# Designing an antibody Fv against a Rothia carrier domain

The target was the carrier domain-containing protein from Rothia.

Target sequence (residues cited without a prefix): MSAFETLRPIMEKYIVEPDSLQIAFDEPTTDLFSLGMDSMGAFALLDDLAAEGAVVEFTELVENPTVEFIASRLG

Starting Fv (chains H: and L:, each numbered sequentially): VH: EVQLVESGGGVVQPGGSLRLSCAASGFTLSDFIMHWVRQAPGKGLEWVSVILPTSGSTYYADSVKGRFSISRDDSKNSLYLQMNSLRTEDTALYYCAKDRALYPDYDEDSPLYLSVWGQGTTVTVSS VL: QSVLTQPPSASGTPGQRVTISCSGSSSNSIIIIDNWYQQLPGTAPKLLIYSNNKRSSGVPDRFSGSKSGTSASLAISGLQSEDEADYYCAALHSKEGIVFGGGTKLTVL

Here is the predicted structure of the unmutated complex.
């Protein structure tokens, strides 16, 4: 399963608008907070990523809040 | 009936230690993101710490890193804050707060950030 | 030592509209300012606004939130005497986690 296929069901929880979710994957350098992820989404996303075995630090995520970055850590 | 009750506050000298407790009722504490937030007398709110439900990962404000430790005990449905090397600037009313799961699989009533707070427990650090 | 700037006070008369600002900067590591809290005297804070502009359960529609860049605003229309409280914005900070503004004391004249 590709990193995007793994990440898409995760990101649906944090970007609820379908058009914004599509942009997150079509333009994977797009800032996720600009697409509707909020402050607590960042903490909850870290929890989901840890459950997938991804090692992502809080500062790394919030300074690189993009599908491109997250996918690179899923491997 | 969701409720949080903090306890364990008191008066302590600088350099001392104190352990705060937060008893949860009406929900399973270990399923949620849980926070500590404090408020110094006559001052504003300051976030202290968070613990994540699935990974158990913890994060801290810079002002308390290395001195404070957040934890939980699932068998007691309780959250804790161990405070070591206390300083006068740690004097505050300490709240625990339940975050609701953001964008959960549940009912979409309202994904709330720090939606339920306890009444607080007072910590005074003075010589 | 908040990196979020709020006016220390605001005031209005019943029925008027009051706006409370909250300013941050990405150069101060502010990522997003997206929540507001009300604190009535002697009580715990209560969430008013989350996700920039969504009202928490039970919050009247005369409370509204908005943002522009690393700035946010809370508006209270139809001001009432029970709105007299302290108001705090909150933001995600890249290193500190969550940060609150210094608070705004609202007085209803």
């Amino acid at each position: 399963m590709s990193a995007f296929e793994t990440l898409r069901p995760i990101m649906e929880k944090y970007i609820v608008e379908p058009d914004s979710l599509q942009i997150a994957f079509d333009e994977p350098t797009t800032d996720l907070f600009s697409l509707g992820m909020d402050s607590m989404g960042a903490f909850a996303l870290l929890d989901d990523l840890a459950a997938e075995g991804a090692v992502v630090e809080f500062t790394e995520l919030v300074e690189n809040p993009t599908v491109e970055f997250i996918a690179s850590r899923l491997g | 009936e969701v409720q949080l009750v903090e306890s364990g506050g008191g008066v302590v000298q600088p350099g001392g230690s104190l352990r705060l407790s937060c008893a949860a009722s009406g929900f399973t504490l270990s399923d949620f993101i849980m926070h500590w937030v404090r408020q110094a007398p006559g001052k504003g709110l300051e976030w202290v710490s968070v613990i994540l439900p699935t990974s158990g990962s913890t994060y801290y404000a810079d002002s308390v890193k290395g001195r404070f430790s957040i934890s939980r005990d699932d068998s007691k449905n309780s959250l804790y804050l161990q405070m070591n090397s206390l300083r006068t600037e740690d004097t505050a009313l300490y709240y625990c707060a339940k975050d609701r799961a953001l964008y959960p699989d549940y009912d979409e009533d309202s994904p709330l950030y720090l939606s339920v707070w306890g009444q607080g427990t007072t910590v005074t650090v003075s010589s | 030592q908040s990196v979020l700037t709020q006016p220390p006070s605001a005031s209005g008369t019943p029925g008027q509209r009051v706006t409370i600002s909250c300013s941050g900067s990405s150069s101060n590591s502010i990522i997003i300012i997206d929540n507001w809290y009300q604190q009535l005297p002697g009580t715990a804070p209560k969430l008013l606004i989350y996700s920039n502009n969504k009202r928490s359960s039970g919050v009247p529609d005369r409370f509204s939130g908005s943002k522009s860049g690393t700035s946010a605003s809370l508006a209270i229309s139809g001001l009432q005497s029970e709105d007299e409280a302290d108001y705090y914005c909150a933001a995600l900070h890249s290193k500190e986690g969550i940060v609150f503004g210094g608070g705004t004391k609202l007085t209803v004249l």

Every structure and effect on binding described here was a computed estimate, and none was measured.

## The surface facing target M40 and F43

Versus the starting sequence, the H:H35->R mutant was probably the stronger binder. This CDR-H1 position only grazed the target, at M40 as histidine and at F43 as arginine. The benefit may have been indirect: H:R100 replaced H:Y113 against M40, H:L102 reached Y14, and L:S51 settled against D38. This mutant became the parent sequence.

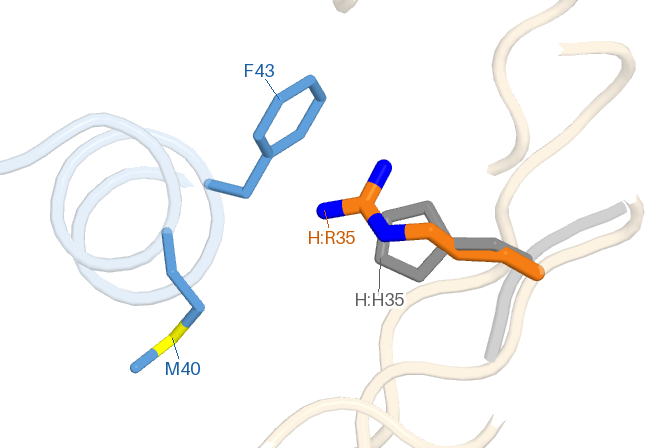
H:H35->R near M40 and F43, with the old side chain gray, the new one orange and target residues blue. In every panel, a dashed line is a polar contact in that particular model; the description keeps to bonds found in a majority of the models.

The L:I98->P change in CDR-L3 was predicted to be neutral for affinity. Proline lay against F43 as isoleucine had, suggesting that either nonpolar side chain served. Other light-chain residues traded some packing on F33 for contacts with V62 and E63, and the change was not kept.

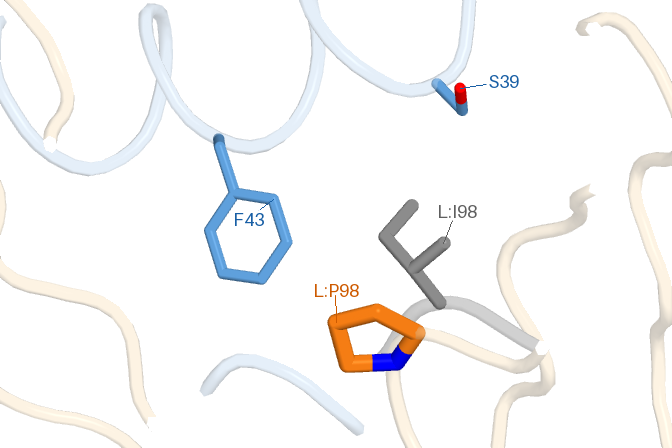
L:I98->P beside S39 and F43.

For H:R35->Y, predicted affinity stayed flat. Tyrosine rested on M40 where arginine had only brushed F43, but H:R100 and H:L102 lost their packing on M40, and H:L102 also left Y14. These effects may have cancelled, and arginine stayed.

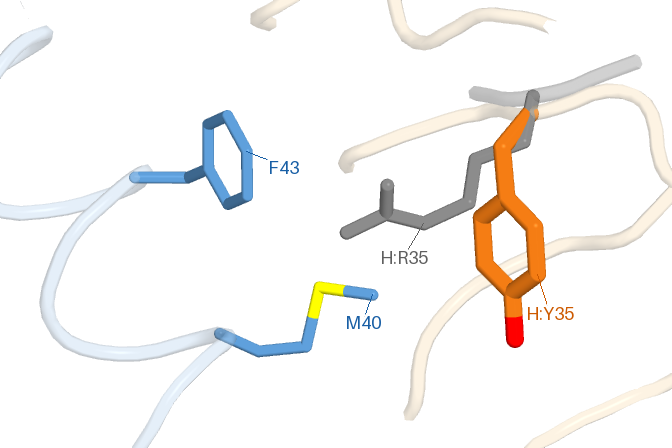
H:R35->Y with M40 and F43.

In simulations of the complex, the H:R35->K mutant bound about as favorably as the parent sequence, which was retained. Lysine skimmed M40 instead of F43, and H:R100 came away from M40. Since arginine, lysine and tyrosine fared alike, a positive charge seemed unnecessary here.

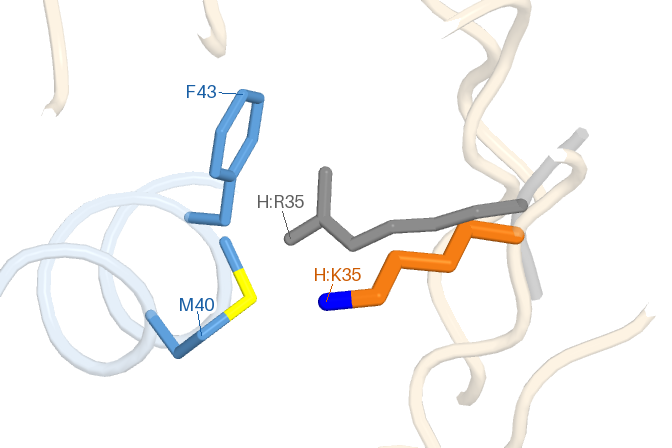
H:R35->K with M40 and F43.

The computed effect of H:V50->F on binding was neutral. Both side chains at this CDR-H2 position met F43, while the mutant lost the contacts of H:I33 with A44 and H:Y59 with F58. The larger ring apparently fitted without a net benefit, and valine was kept.

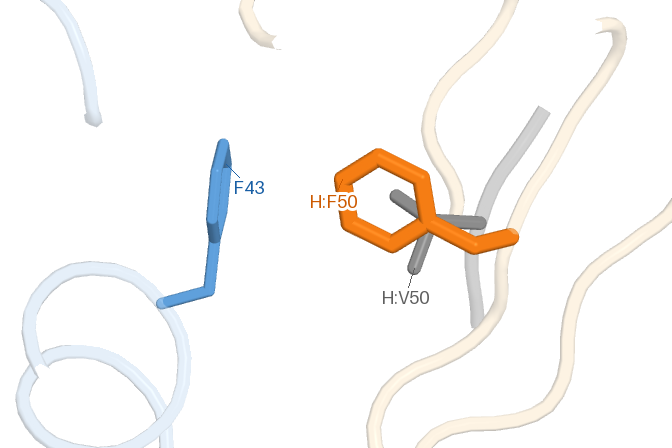
H:V50->F next to F43.

## The loops around target D38, A44 and D47

The H:L52->R mutant was predicted to bind far more loosely than the parent sequence. In CDR-H2, leucine had lain across F43 and D47, whereas the mutant could not be placed reliably on the target. Arginine might seem a natural partner for D47, but a long, charged side chain was perhaps a poor substitute for compact nonpolar packing beside F43.

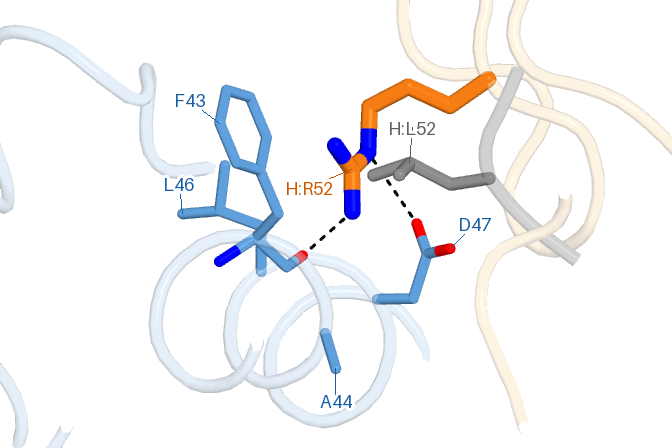
H:L52->R among F43, A44, L46 and D47.

Against the parent sequence, the mutant combining H:I33->V and H:Y103->S was probably a much weaker binder. H:I33 in CDR-H1 had covered M40, F43 and A44, and H:Y103 in CDR-H3 had just reached K13. Neither smaller replacement held a steady contact, and H:L102 left Y14. Lost hydrophobic packing was a plausible cause, although this pair alone could not separate the two changes.

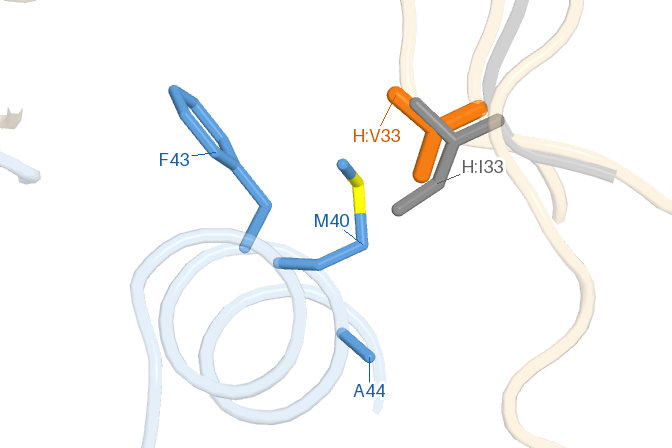
H:I33->V facing M40, F43 and A44.

Together, L:I32->V and L:Y50->T reduced predicted affinity. L:I32 in CDR-L1 had sat against F33 and S39, but valine only skimmed F33, M37 and D38. Framework residue L:Y50 lost its faint contact with D38, and H:I33 came off A44. Shortening both side chains may have loosened the fit, with neither change's share known.

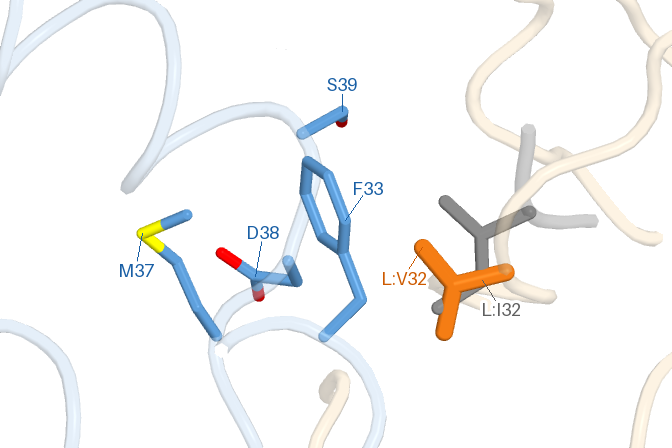
L:I32->V near F33, M37, D38 and S39.

With H:I33->W and H:R100->K, predicted affinity fell sharply. In the parent sequence, H:I33 had fitted against M40, F43 and A44, while H:R100 in CDR-H3 had formed a salt bridge with D38 and touched M40. No dependable binding geometry emerged for the mutant. Tryptophan may have been too bulky, or lysine may have failed to reproduce arginine's reach and hydrogen bonding.

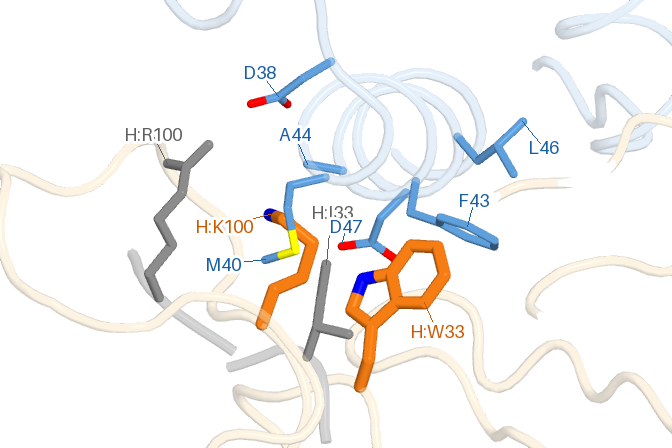
H:I33->W and H:R100->K with D38, M40, F43, A44, L46 and D47.

In the modelled complex, the H:S55->G mutant bound far less favorably than the parent sequence. This CDR-H2 serine had hydrogen-bonded to D47 through both backbone and side chain, and without it the Fv's placement became uncertain. Glycine removed the hydroxyl and allowed more backbone freedom, either of which could have weakened the hold on the carboxylate.

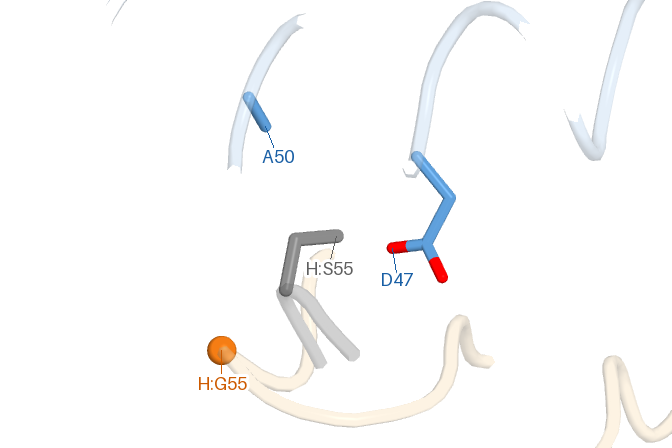
H:S55->G near D47 and A50.

## CDR-H3 and its neighboring loops

The predicted effect of H:L102->M with L:S94->L was a large reduction in binding. H:L102 had nestled against Y14 and M40, and L:S94 in CDR-L3 had made a backbone hydrogen bond to T59. The mutant gave no trustworthy complex, so its contacts could not explain the loss or assign it to either change. The parent sequence still carried only H:H35->R.

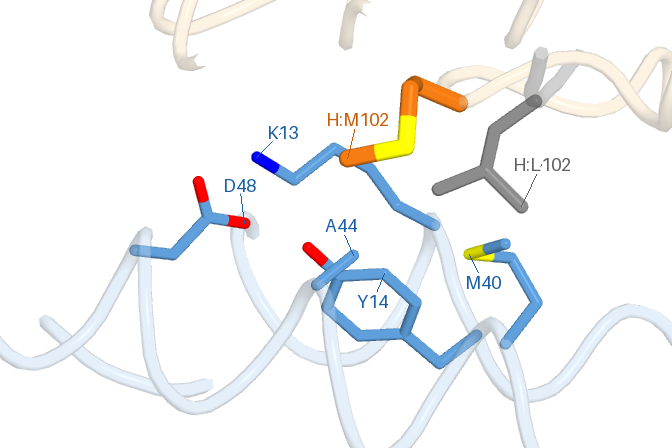
H:L102->M among K13, Y14, M40, A44 and D48.

The mutant carrying H:R35->H and H:A101->F was predicted to bind more tightly than the parent sequence. The restored histidine lay against M40, replacing arginine's glancing contact with F43, and L:I98 gained packing on M40 as H:R100 lost it. H:A101 had grazed M40, yet phenylalanine made no lasting target contact, so it may have acted by shaping CDR-H3. Both changes were carried forward into the new parent sequence.

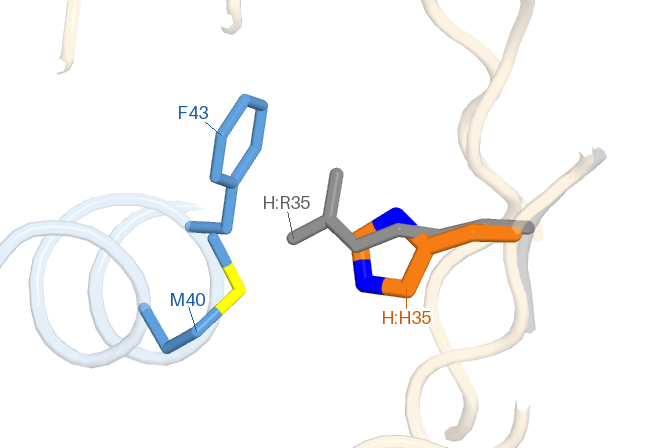
H:R35->H with M40 and F43.

Versus this parent sequence, the H:P104->G mutant was probably the weaker binder. Proline had rested on V16, while glycine barely reached K13. The loop's contacts shifted: H:F101 met Y14 and A44 and H:Y103 hydrogen-bonded to D47, but H:L102 left M40 and H:Y103 left K13. Proline's rigid ring may have held a more useful loop shape, and it was retained.

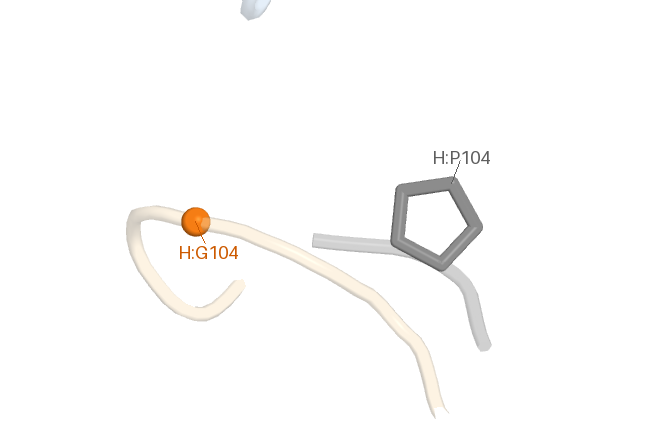
H:P104->G, with the earlier binder superimposed on the mutant's pose.

## Hydrogen bonds to target D38, S39 and D47

The paired changes L:D34->E and L:S51->L greatly reduced predicted affinity. In CDR-L1, glutamate kept aspartate's hydrogen bonds to S39 and remained close to the like charge of D38. In CDR-L2, leucine still touched D38 but lacked serine's hydrogen bond, and packing was lost elsewhere on D47, S39 and M40, although H:I33 gained M40. Depriving D38 of a polar partner beside another carboxylate may have been costly, but neither change was tested alone.

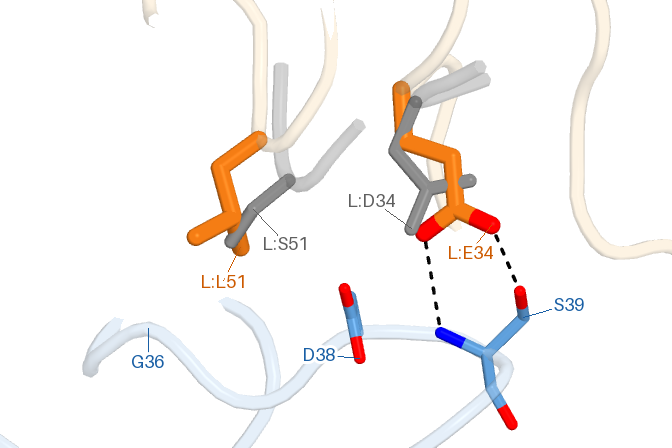
L:D34->E and L:S51->L around G36, D38 and S39.

For H:V50->Y with H:S55->Y, computed affinity dropped steeply. H:Y50 still met F43, but H:Y55 kept only the backbone hydrogen bond to D47. That aspartate also lost a hydrogen bond from H:T54 and packing from H:P53. The earlier tolerance of H:V50->F and sensitivity to H:S55->G pointed toward the missing serine, without proving it responsible.

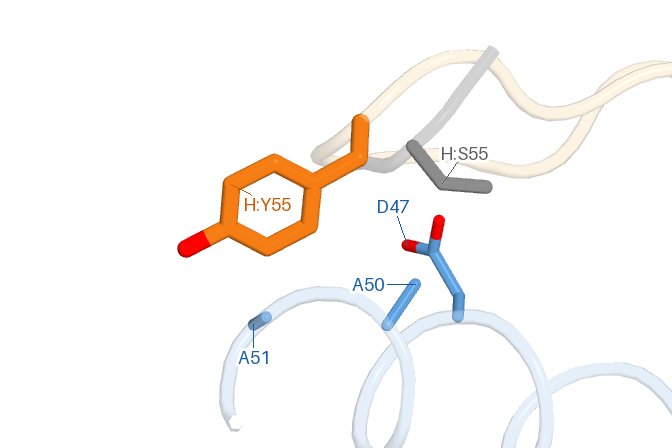
H:S55->Y beside D47, A50 and A51.

## Contacts near target F33 and K13

In simulations, the L:I32->L mutant bound about as well as the parent sequence. Leucine preserved the contacts with F33 and S39 and added one with D38. A nonpolar side chain of the same size apparently sufficed despite different branching, and isoleucine stayed.

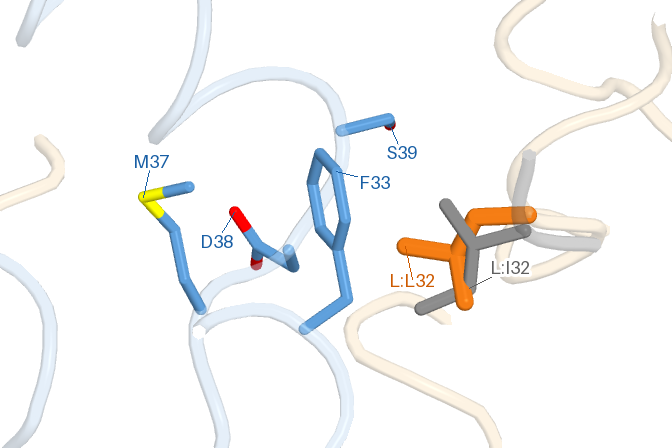
L:I32->L near F33, M37, D38 and S39.

Judged against the parent sequence, H:Y103->S had a neutral predicted effect on binding. Serine gave up tyrosine's packing on K13, while H:I33 gained F43 and H:H35 and L:I98 left M40. The change was not kept, but its tolerance suggested that H:I33->V had caused the earlier double mutant's loss, with the caveat that the parent sequences differed.

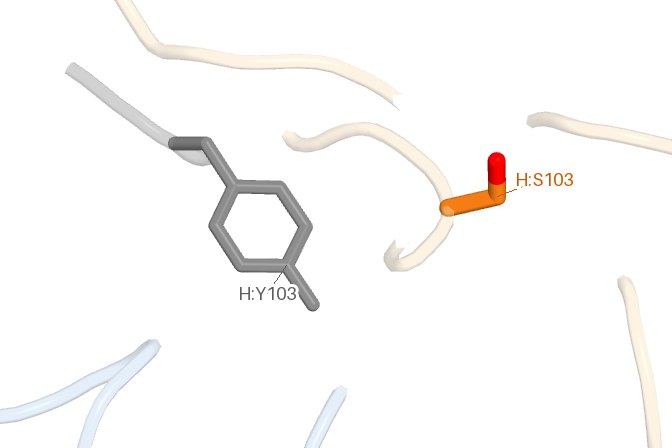
H:Y103->S, with the earlier binder superimposed on the mutant's pose.

The L:I30->R mutant was expected to bind on a par with the parent sequence. Isoleucine at this CDR-L1 position had no stable target contact, whereas arginine formed a salt bridge with D31 and touched V62. However, L:I31 lost F33 and V62 and L:I32 lost S39, perhaps offsetting the gain. The change was not adopted.

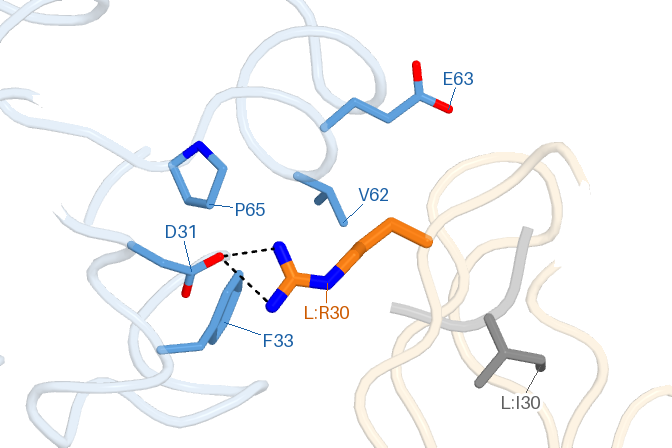
L:I30->R near D31, F33, V62 and E63, with the earlier binder superimposed on the mutant's pose.

## The interface as a whole

The best design overall came from H:R35->H with H:A101->F: VH: EVQLVESGGGVVQPGGSLRLSCAASGFTLSDFIMHWVRQAPGKGLEWVSVILPTSGSTYYADSVKGRFSISRDDSKNSLYLQMNSLRTEDTALYYCAKDRFLYPDYDEDSPLYLSVWGQGTTVTVSS VL: QSVLTQPPSASGTPGQRVTISCSGSSSNSIIIIDNWYQQLPGTAPKLLIYSNNKRSSGVPDRFSGSKSGTSASLAISGLQSEDEADYYCAALHSKEGIVFGGGTKLTVL

Because H:H35 had been restored, it differed from the start only by H:A101->F, yet it was predicted to bind far better, in a confidently modelled complex. Direct contacts of the phenylalanine did not explain that gain.

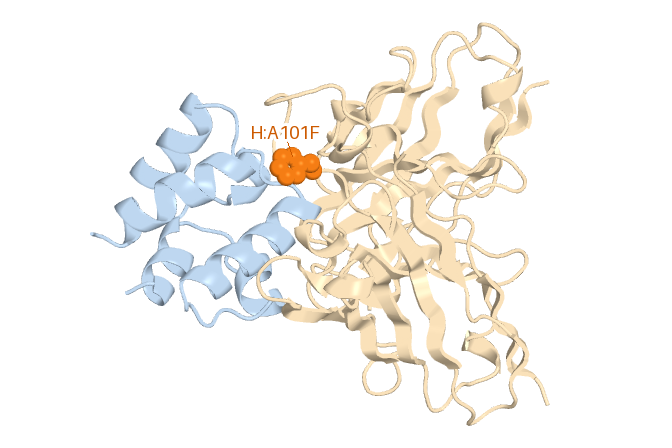
The final complex, with the target pale blue, the binder pale orange and the H:A101->F side chain as orange spheres.

The predictions favored nonpolar cover for the target's hydrophobic face. H:V50, H:L52, H:Y59, L:L92 and L:I98 surrounded F43, while H:H35, H:L102 and L:I98 helped cover M40. L:I31, L:I32 and L:L92 met F33, and H:I33 rested on A44. In CDR-H3, the predictions preferred H:F101 and H:P104, possibly for the loop shape they supported.

At the polar sites, the favored design offered small hydrogen-bonding side chains: H:T54 and H:S55 for D47, L:S51 for D38, L:D34 for S39 and L:S94 for E63, along with a salt bridge from H:R100 to D38. The predictions argued against replacing H:L52 with arginine, or H:S55 or H:P104 with glycine. Less certainly, since the evidence came from paired changes, they also discouraged resizing H:I33 and exchanging the interface serines for bulky residues.